The target is an SMI1/KNR4 family protein from Subtercola: MDIVDEAVEVLRMVGVSLEAGLSESELRRIEGTFGFRFGPDHRDLLSRVLPLGKGWVDWRHDSDDEIRMRLDRHKDWVLSYVVENDVWGRTWGERPTSLFEAADIAMRHINTWPTLIPLYAHRYMPAEPTEPGAPVLSVHGLDTIFYGTNLAKYFLTEFRLMDWEPPADYGEDRKPPWSQLEFWFGEPDFW

The starting design is a 63-residue minibinder: GFVEVEGNFYDKNDKLVKTADVDIYVPEYQEEPGYLYFFSYDDDGVAYLVSVYISKDDIEAAN

Co-folded model of the target and the binder:
């Protein structure tokens, strides 16, 4: 059973509300409107079923403004740490005294980090470029952890069919996209 | 989840130029009240730094 087959089976088993998956036309419209490409497993999941309810992104019925806020929120929380907790990247140069200018510089840097797409609640999957079998991340302010080594294991953990365990090789780089995700893990030398 | 809160809009000179209600997503892990900051752009592309205070009641309503 491949990863996405198993992931869909888990959602059905636990009784998540599901609509018919997004058509190719719907997926392309979302990707074009918001300027990203879903990673392959995330895209495949959404082509088969559209999960709905608290915590899910309703890619079909939510307004573009609601979706855009959801797409940006994890970055806005990093920005809030910059503003409220005097967080500043070691490579960002001197912090200006203007709050607006400091926030602008910070956000320009944050926007260069690998793109993460909301899956459920505060769990994210990387956008393209990424390989099948990409992990699911839990993004909590400046703290990011792997919350599933793949989509199916994530759903088993999230819905309490499996205990959460860190990946056996936690912190090891993998080609791609795991090495591309390191900015989201908030390495201390950036702050 | 999403909540509607009053936002303070600051211009590039750090001046408060307006207040308006905004819809914001409050992550499930947000447990303490505090300020959220983000950029918002008007129809002419003018940028504002927006601050919103997220109260404990807002967190409960969002979750």
């Amino acid at each position: 059973m491949d990863i996405v087959d198993e992931a869909v089976e888990v959602l059905r088993m636990v009784g998540v509300s599901l609509e018919a998956g997004l058509s190719e036309s719907e997926l392309r419209r979302i990707e074009g409107t918001f300027g990203f490409r879903f990673g392959p497993d995330h895209r495949d999941l959404l082509s088969r079923v559209l999960p709905l309810g608290k915590g899910w992104v309703d890619w079909r019925h939510d307004s573009d403004d609601e979706i855009r806020m959801r797409l940006d929120r994890h970055k806005d929380w990093v920005l809030s740490y910059v503003v409220e907790n005097d967080v500043w990247g070691r490579t960002w140069g001197e912090r200006p005294t203007s709050l607006f200018e400091a926030a602008d510089i910070a956000m320009r840097h944050i926007n260069t980090w690998p793109t993460l797409i909301p899956l459920y609640a505060h769990r994210y999957m990387p956008a393209e470029p990424t390989e099948p079998g990409a992990p699911v991340l839990s993004v909590h302010g400046l703290d990011t952890i792997f919350y599933g080594t793949n989509l199916a294991k994530y759903f088993l953990t999230e819905f309490r069919l499996m205990d959460w365990e860190p990946p056996a090789d936690y912190g090891e780089d993998r080609k791609p996209p795991w090495s591309q995700l390191e900015f989201w893990f908030g390495e201390p030398d950036f702050w | 989840g999403f909540v509607e809160v009053e936002g303070n809009f600051y211009d590039k000179n750090d001046k408060l130029v307006k207040t308006a209600d905004v819809d914001i997503y409050v992550p499930e892990y947000q447990e303490e009240p505090g300020y959220l900051y983000f950029f918002s752009y008007d129809d002419d592309g003018v940028a504002y730094l927006v601050s919103v205070y997220i109260s404990k009641d807002d967190i409960e309503a969002a979750n």

All structures and binding outcomes here are predictions from modeled interfaces, not measurements.

Is mutating the binder's leucine 36 to arginine tolerated without loss of affinity?

Result: No, predicted affinity falls sharply. Leu36, on the third strand, rests against the target's helical Arg73, Asp76 and Trp77. With arginine the binder shifts, and the new side chain meets Ile145 and forms a salt bridge with Asp143. Binder Tyr25 also loses its backbone hydrogen bond to Arg73. A positive charge may be unwelcome so near that arginine.

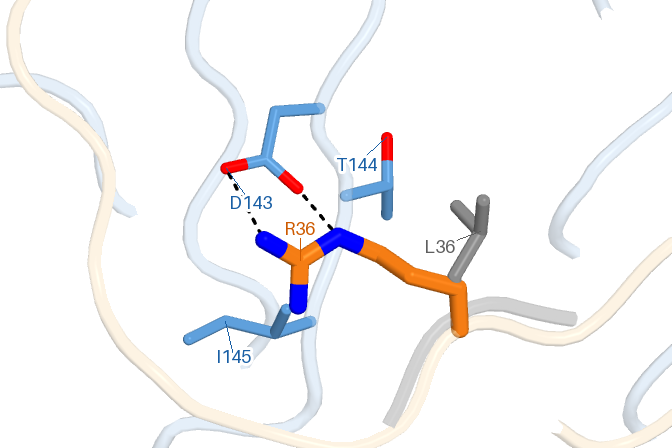
Leucine 36 (gray) to arginine (orange), with the old binder laid onto the new pose and target Asp143, Thr144 and Ile145 in blue. Each close-up shows one of several predicted models, with close polar atoms joined by dashes; the text goes by what most predictions agree on, which may be fewer bonds.

Does changing alanine 62 to phenylalanine help or hurt?

Result: It hurts predicted binding badly. Ala62, in the binder's helix, has no steady target contact. Phe62 adds a backbone hydrogen bond to target Lys54, and a few contacts appear elsewhere, so the contacts do not explain the loss.

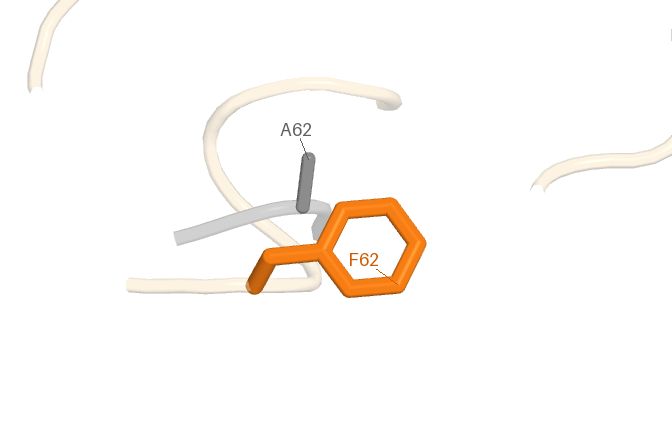
Alanine 62 to phenylalanine, with no target residue near enough to draw.

Does mutating tyrosine 35 to leucine undermine what the running best already does well?

Result: Yes, modeled binding is much weaker. Both side chains lie against target Glu84 from the third strand, but binder Phe38 loses contact with target Asp76. The broad, polar-tipped ring may suit this spot better than a branched hydrocarbon.

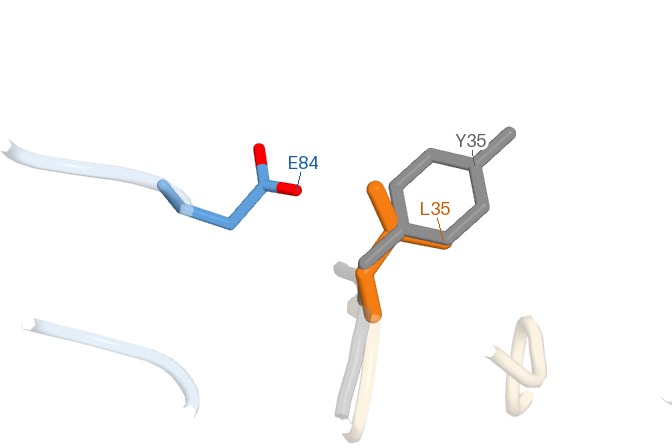
Tyrosine 35 to leucine, beside target Glu84.

Would swapping the running best for the leucine 49 to tyrosine variant improve our hit?

Result: No, it is a large predicted setback. Leu49, on the fourth strand, nestles against the target's hydrophobic Leu99, Phe100 and Ala103. Tyrosine keeps the first two but loses Ala103, suggesting that it is too long or too polar for this patch.

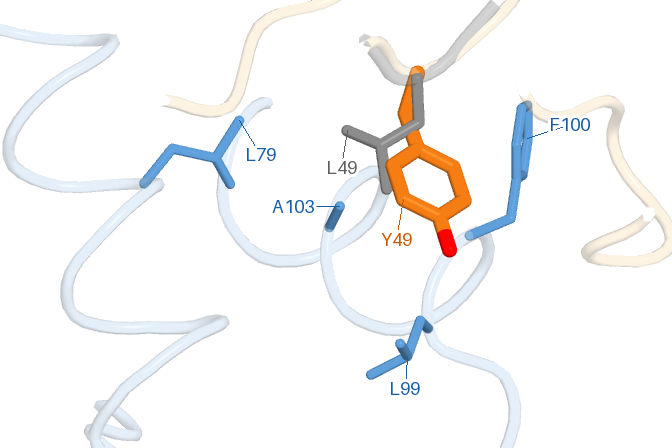
Leucine 49 to tyrosine, with target Leu79, Leu99, Phe100 and Ala103.

Are lysine 12 to glutamate, glycine 34 to alanine and leucine 36 to tyrosine tolerated together?

Result: Yes, and predicted affinity even improves, making this variant the running best. Binder loop residue 12 still touches target Phe100, while residue 34 still has no steady partner. Tyr36 keeps only Arg73 of leucine's three target contacts. The gain is not evident from these contacts, and no single mutation can be credited.

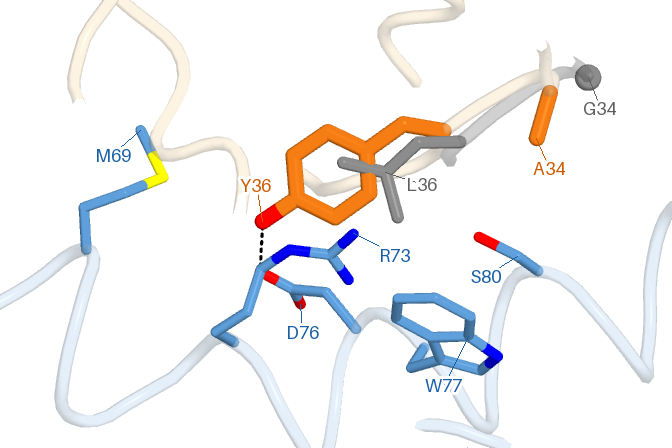
Leucine 36 to tyrosine and glycine 34 to alanine, with target Met69, Arg73, Asp76, Trp77 and Ser80.

Does changing tyrosine 37 to histidine help or hurt?

Result: Neither, as predicted binding holds about level. On the third strand, histidine reproduces tyrosine's packing against target Leu79, Ser80, Val83 and Glu84, its backbone hydrogen bond to Ser80 and its hydrogen bond to Glu84. The smaller polar ring appears an adequate substitute, but is not kept.

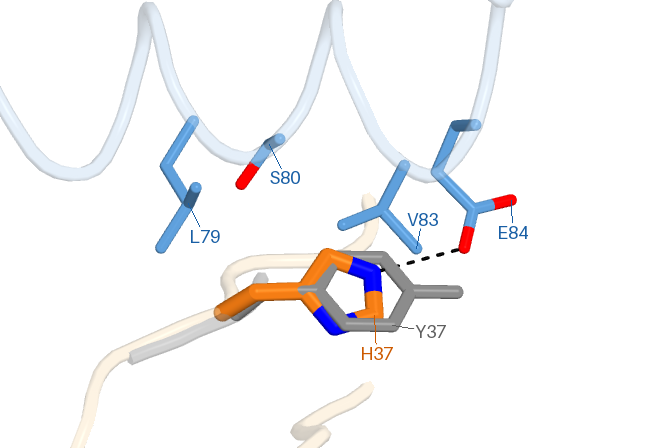
Tyrosine 37 to histidine, with target Leu79, Ser80, Val83 and Glu84.

Do aspartate 14 to asparagine, isoleucine 24 to leucine and phenylalanine 38 to valine together undermine the running best?

Result: Yes, computed binding drops steeply. Asp14, in a binder loop, hydrogen-bonds to target Ser98 and the backbone of Leu99 and Phe100. Asn14 retains only the Phe100 bond. Residue 24 still just grazes target Met69, and Val38 settles against Asp76, which Phe38 only brushed. A carboxylate suits the exposed backbone NH groups at the start of a helix, so its removal is a plausible cause, though this variant does not isolate it.

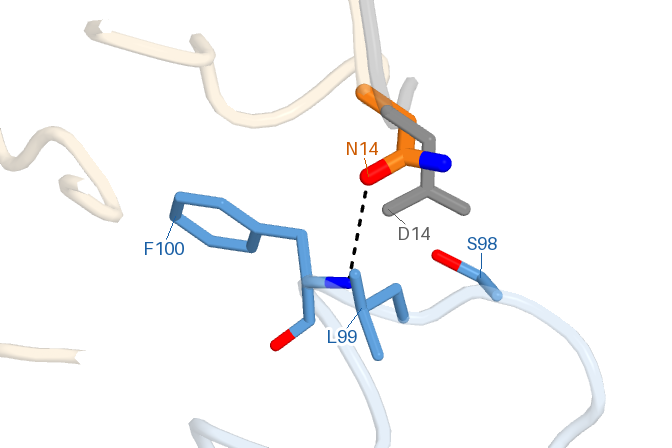
Aspartate 14 to asparagine, with target Ser98, Leu99 and Phe100.

Would adopting the phenylalanine 39 to tyrosine variant improve our hit?

Result: No, it is a predicted setback. Phe39 reaches from the third strand to target Leu79, Phe100, Ala103, Asp104 and Met107. Tyrosine gains hydrogen bonds to the backbone of Phe100 and Asp104 but gives up Leu79 and Met107. The hydroxyl probably keeps the ring from seating as well in this mostly nonpolar pocket.

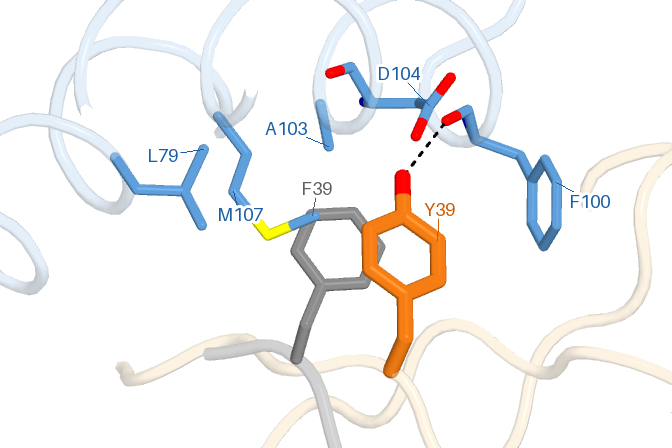
Phenylalanine 39 to tyrosine, with target Leu79, Phe100, Ala103, Asp104 and Met107.

Is tyrosine 37 to serine tolerated without loss of affinity?

Result: Yes, predicted affinity is essentially unchanged, and the running best stays. Serine still touches target Leu79, Ser80 and Val83, loses Glu84, and trades the backbone hydrogen bond to Ser80 for one to Asp76. Together with histidine, this suggests that position 37 needs neither a large ring nor the Glu84 bond.

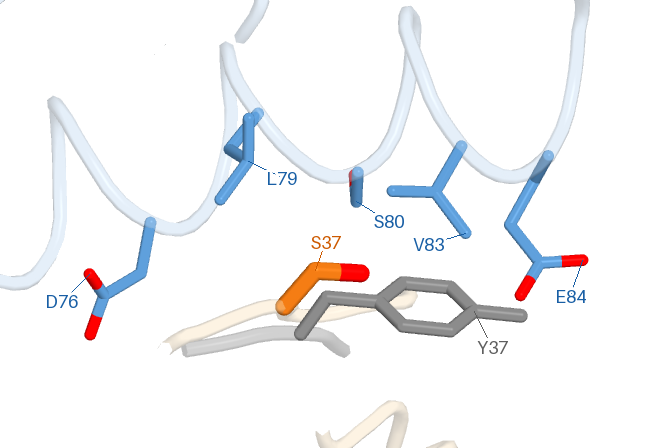
Tyrosine 37 to serine, with target Asp76, Leu79, Ser80, Val83 and Glu84.

Does changing aspartate 11 to phenylalanine help or hurt?

Result: It hurts greatly in the prediction, and the binder finds no reliable placement. Asp11 only skims target Phe100, so lost contacts say little. Aspartate often stabilizes turns, and it may help shape the binder loop carrying Asp14.

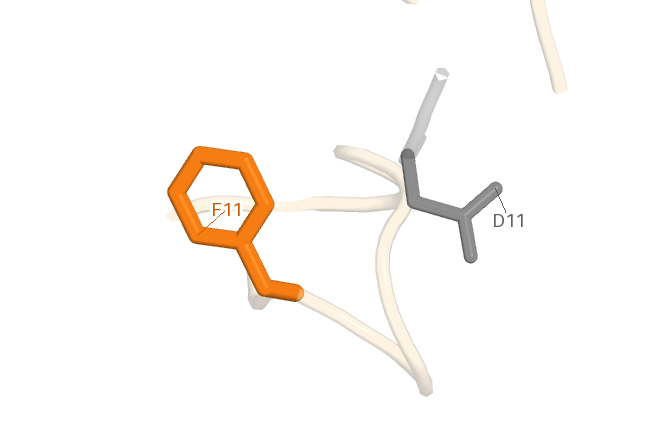
Aspartate 11 to phenylalanine, laid onto the earlier pose, with no target residue in drawing range.

Do phenylalanine 2 to proline, tyrosine 29 to phenylalanine and phenylalanine 38 to aspartate together undermine the running best?

Result: Yes, predicted binding is far poorer, and the binder docks differently. On the first strand, Pro2 loses phenylalanine's contacts with target Glu66 and Met69. Loop residue 29 leaves Trp77, His122 and His140 for Trp178, Leu181, Glu182 and Phe185. Asp38 hydrogen-bonds to target Thr149 and pairs with Lys153. Proline or a new charge could disturb the binder's sheet, but the effects cannot be separated.

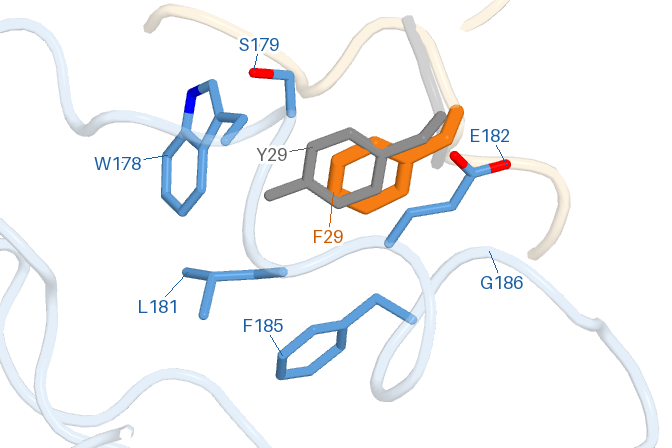
Tyrosine 29 to phenylalanine, with the old binder laid onto the new pose beside target Trp178, Ser179, Leu181, Glu182, Phe185 and Gly186.

Would switching to the glutamate 12 to serine variant improve our hit?

Result: No, the predicted change is lateral, and Glu12 stays. Serine touches target Phe100 just as glutamate and lysine do, so this loop position seems not to depend on a negative charge or a long side chain.

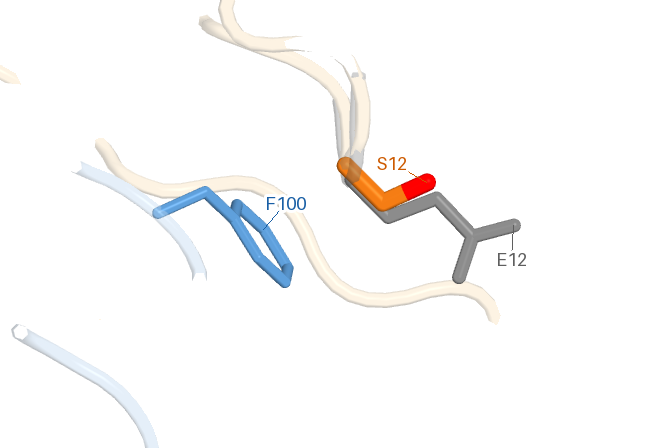
Glutamate 12 to serine, beside target Phe100.

Is aspartate 23 to leucine tolerated without loss of affinity?

Result: Yes, and modeled affinity rises, so Leu23 joins the running best. Asp23, on the second strand, hardly reaches target Met69, whereas leucine packs against it. A hydrophobic side chain likely suits methionine better, and removing a negative charge near target Glu66 may also help.

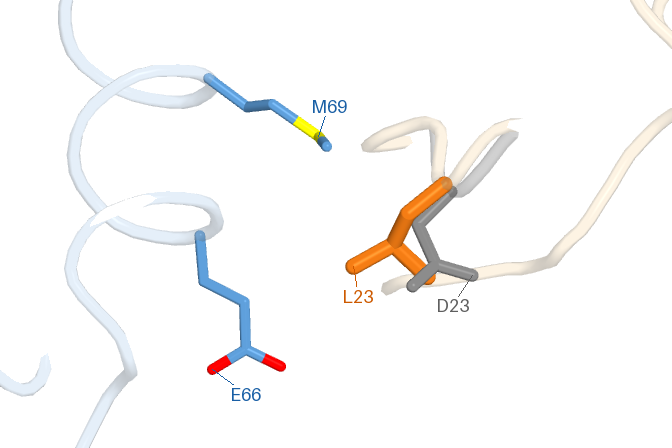
Aspartate 23 to leucine, with target Glu66 and Met69.

Does changing tyrosine 48 to phenylalanine help or hurt?

Result: Neither, by prediction, and Tyr48 is retained. Both rings make only glancing contact with target Phe100 from the fourth strand, so the hydroxyl appears to matter little.

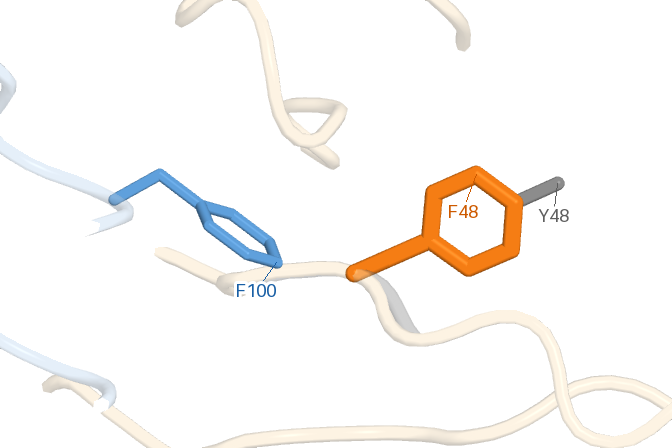
Tyrosine 48 to phenylalanine, beside target Phe100.

Do tyrosine 29 to aspartate, glutamine 30 to glutamate and tyrosine 36 to leucine together undermine the running best?

Result: Yes, severely, with no dependable binding arrangement predicted. In the running best, Tyr29 lies against target Ala121, His122 and His140. Gln30 hydrogen-bonds to Arg73 and touches Trp77, while Tyr36 contacts Arg73 and now hydrogen-bonds to Asp76. Leucine cannot make that last bond, and two more acids could alter the loop, but the cause is unresolved.

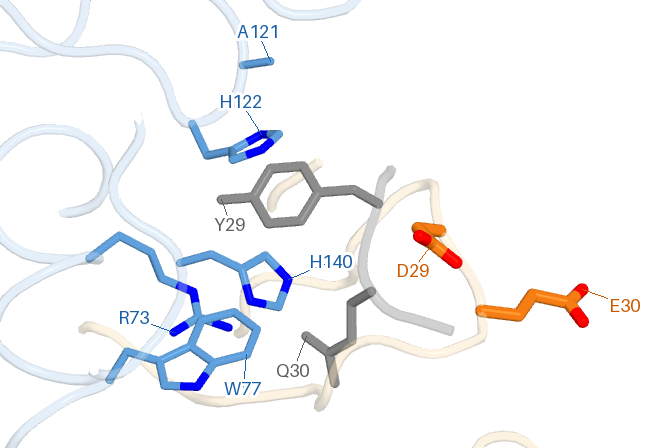
Tyrosine 29 to aspartate and glutamine 30 to glutamate, laid onto the earlier pose, with target Arg73, Trp77, Ala121, His122 and His140.

Would taking tyrosine 29 to aspartate alone improve our hit?

Result: No, it is a sideways step in predicted binding, and Tyr29 remains. Aspartate gives up target Ala121 and His140 but gains a hydrogen bond to His122, which may compensate. The preceding loss therefore seems to require the mutation at 30 or 36, alone or in combination.

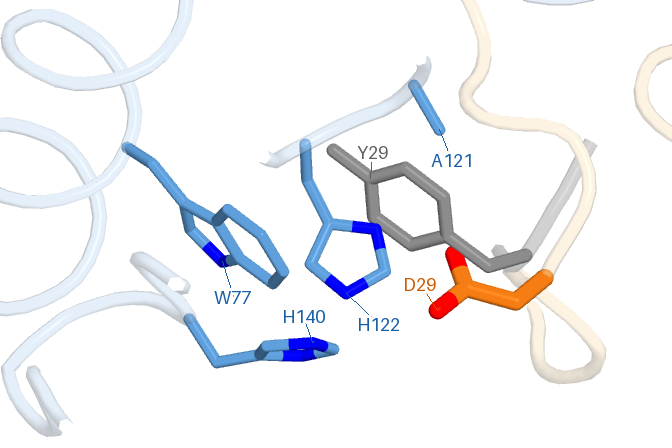
Tyrosine 29 to aspartate, with target Trp77, Ala121, His122 and His140.

Is tyrosine 25 to aspartate tolerated without loss of affinity?

Result: Yes, predicted affinity improves, and this variant becomes the running best. Tyr25, on the second strand, leans on target Arg70 and Arg73, with a backbone hydrogen bond to the latter. Aspartate loses that bond but forms salt bridges with both arginines. Binder Glu28 also pairs with Arg73 as Gln30 lets go of it. Matching this positive patch with negative charge probably accounts for the gain.

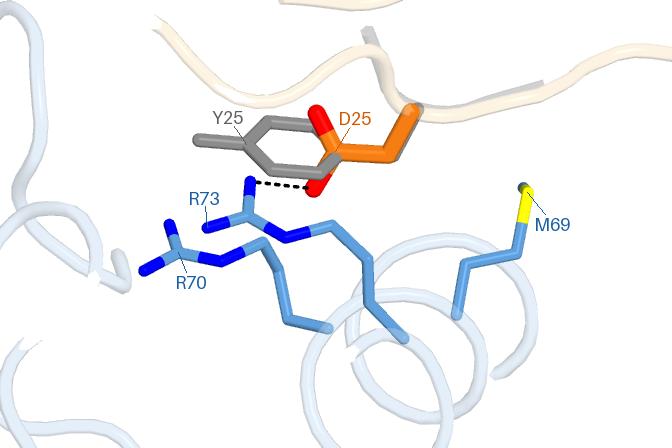
Tyrosine 25 to aspartate, with target Met69, Arg70 and Arg73.

The best design overall carries lysine 12 to glutamate, aspartate 23 to leucine, tyrosine 25 to aspartate, glycine 34 to alanine and leucine 36 to tyrosine. It is predicted to bind far better than the start, with a confidently modeled interface: GFVEVEGNFYDENDKLVKTADVLIDVPEYQEEPAYYYFFSYDDDGVAYLVSVYISKDDIEAAN

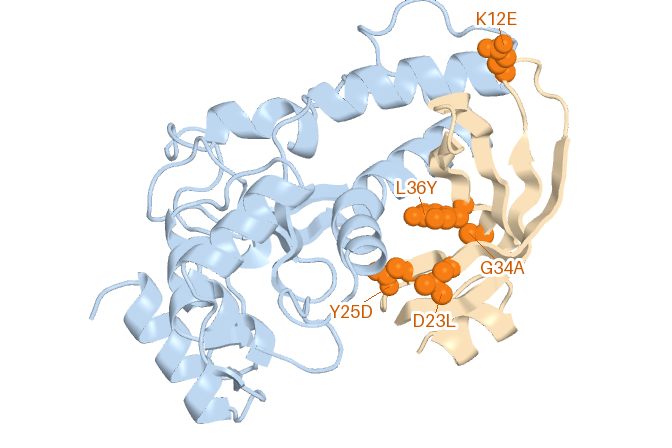
The final complex, with the target pale blue, the binder pale orange and the mutated side chains as orange spheres.

For this target, the predictions favor nonpolar side chains on its nonpolar patches: binder Phe39 and Leu49 around target Phe100 and Ala103, and Leu23 against Met69. They favor an acid at binder position 25, facing Arg70 and Arg73, and tyrosine at 35 beside Glu84. Asp14 at the start of the target's Leu99 helix and Tyr36 against Asp76 and Trp77 also look worth keeping, though the evidence comes from combined mutations. Binder positions 12, 29, 37 and 48 accept the single substitutions tried. The predictions disfavor tyrosine at 39 or 49, arginine at 36, leucine at 35, and phenylalanine at 11 or 62, even though those last two positions start with little or no target contact.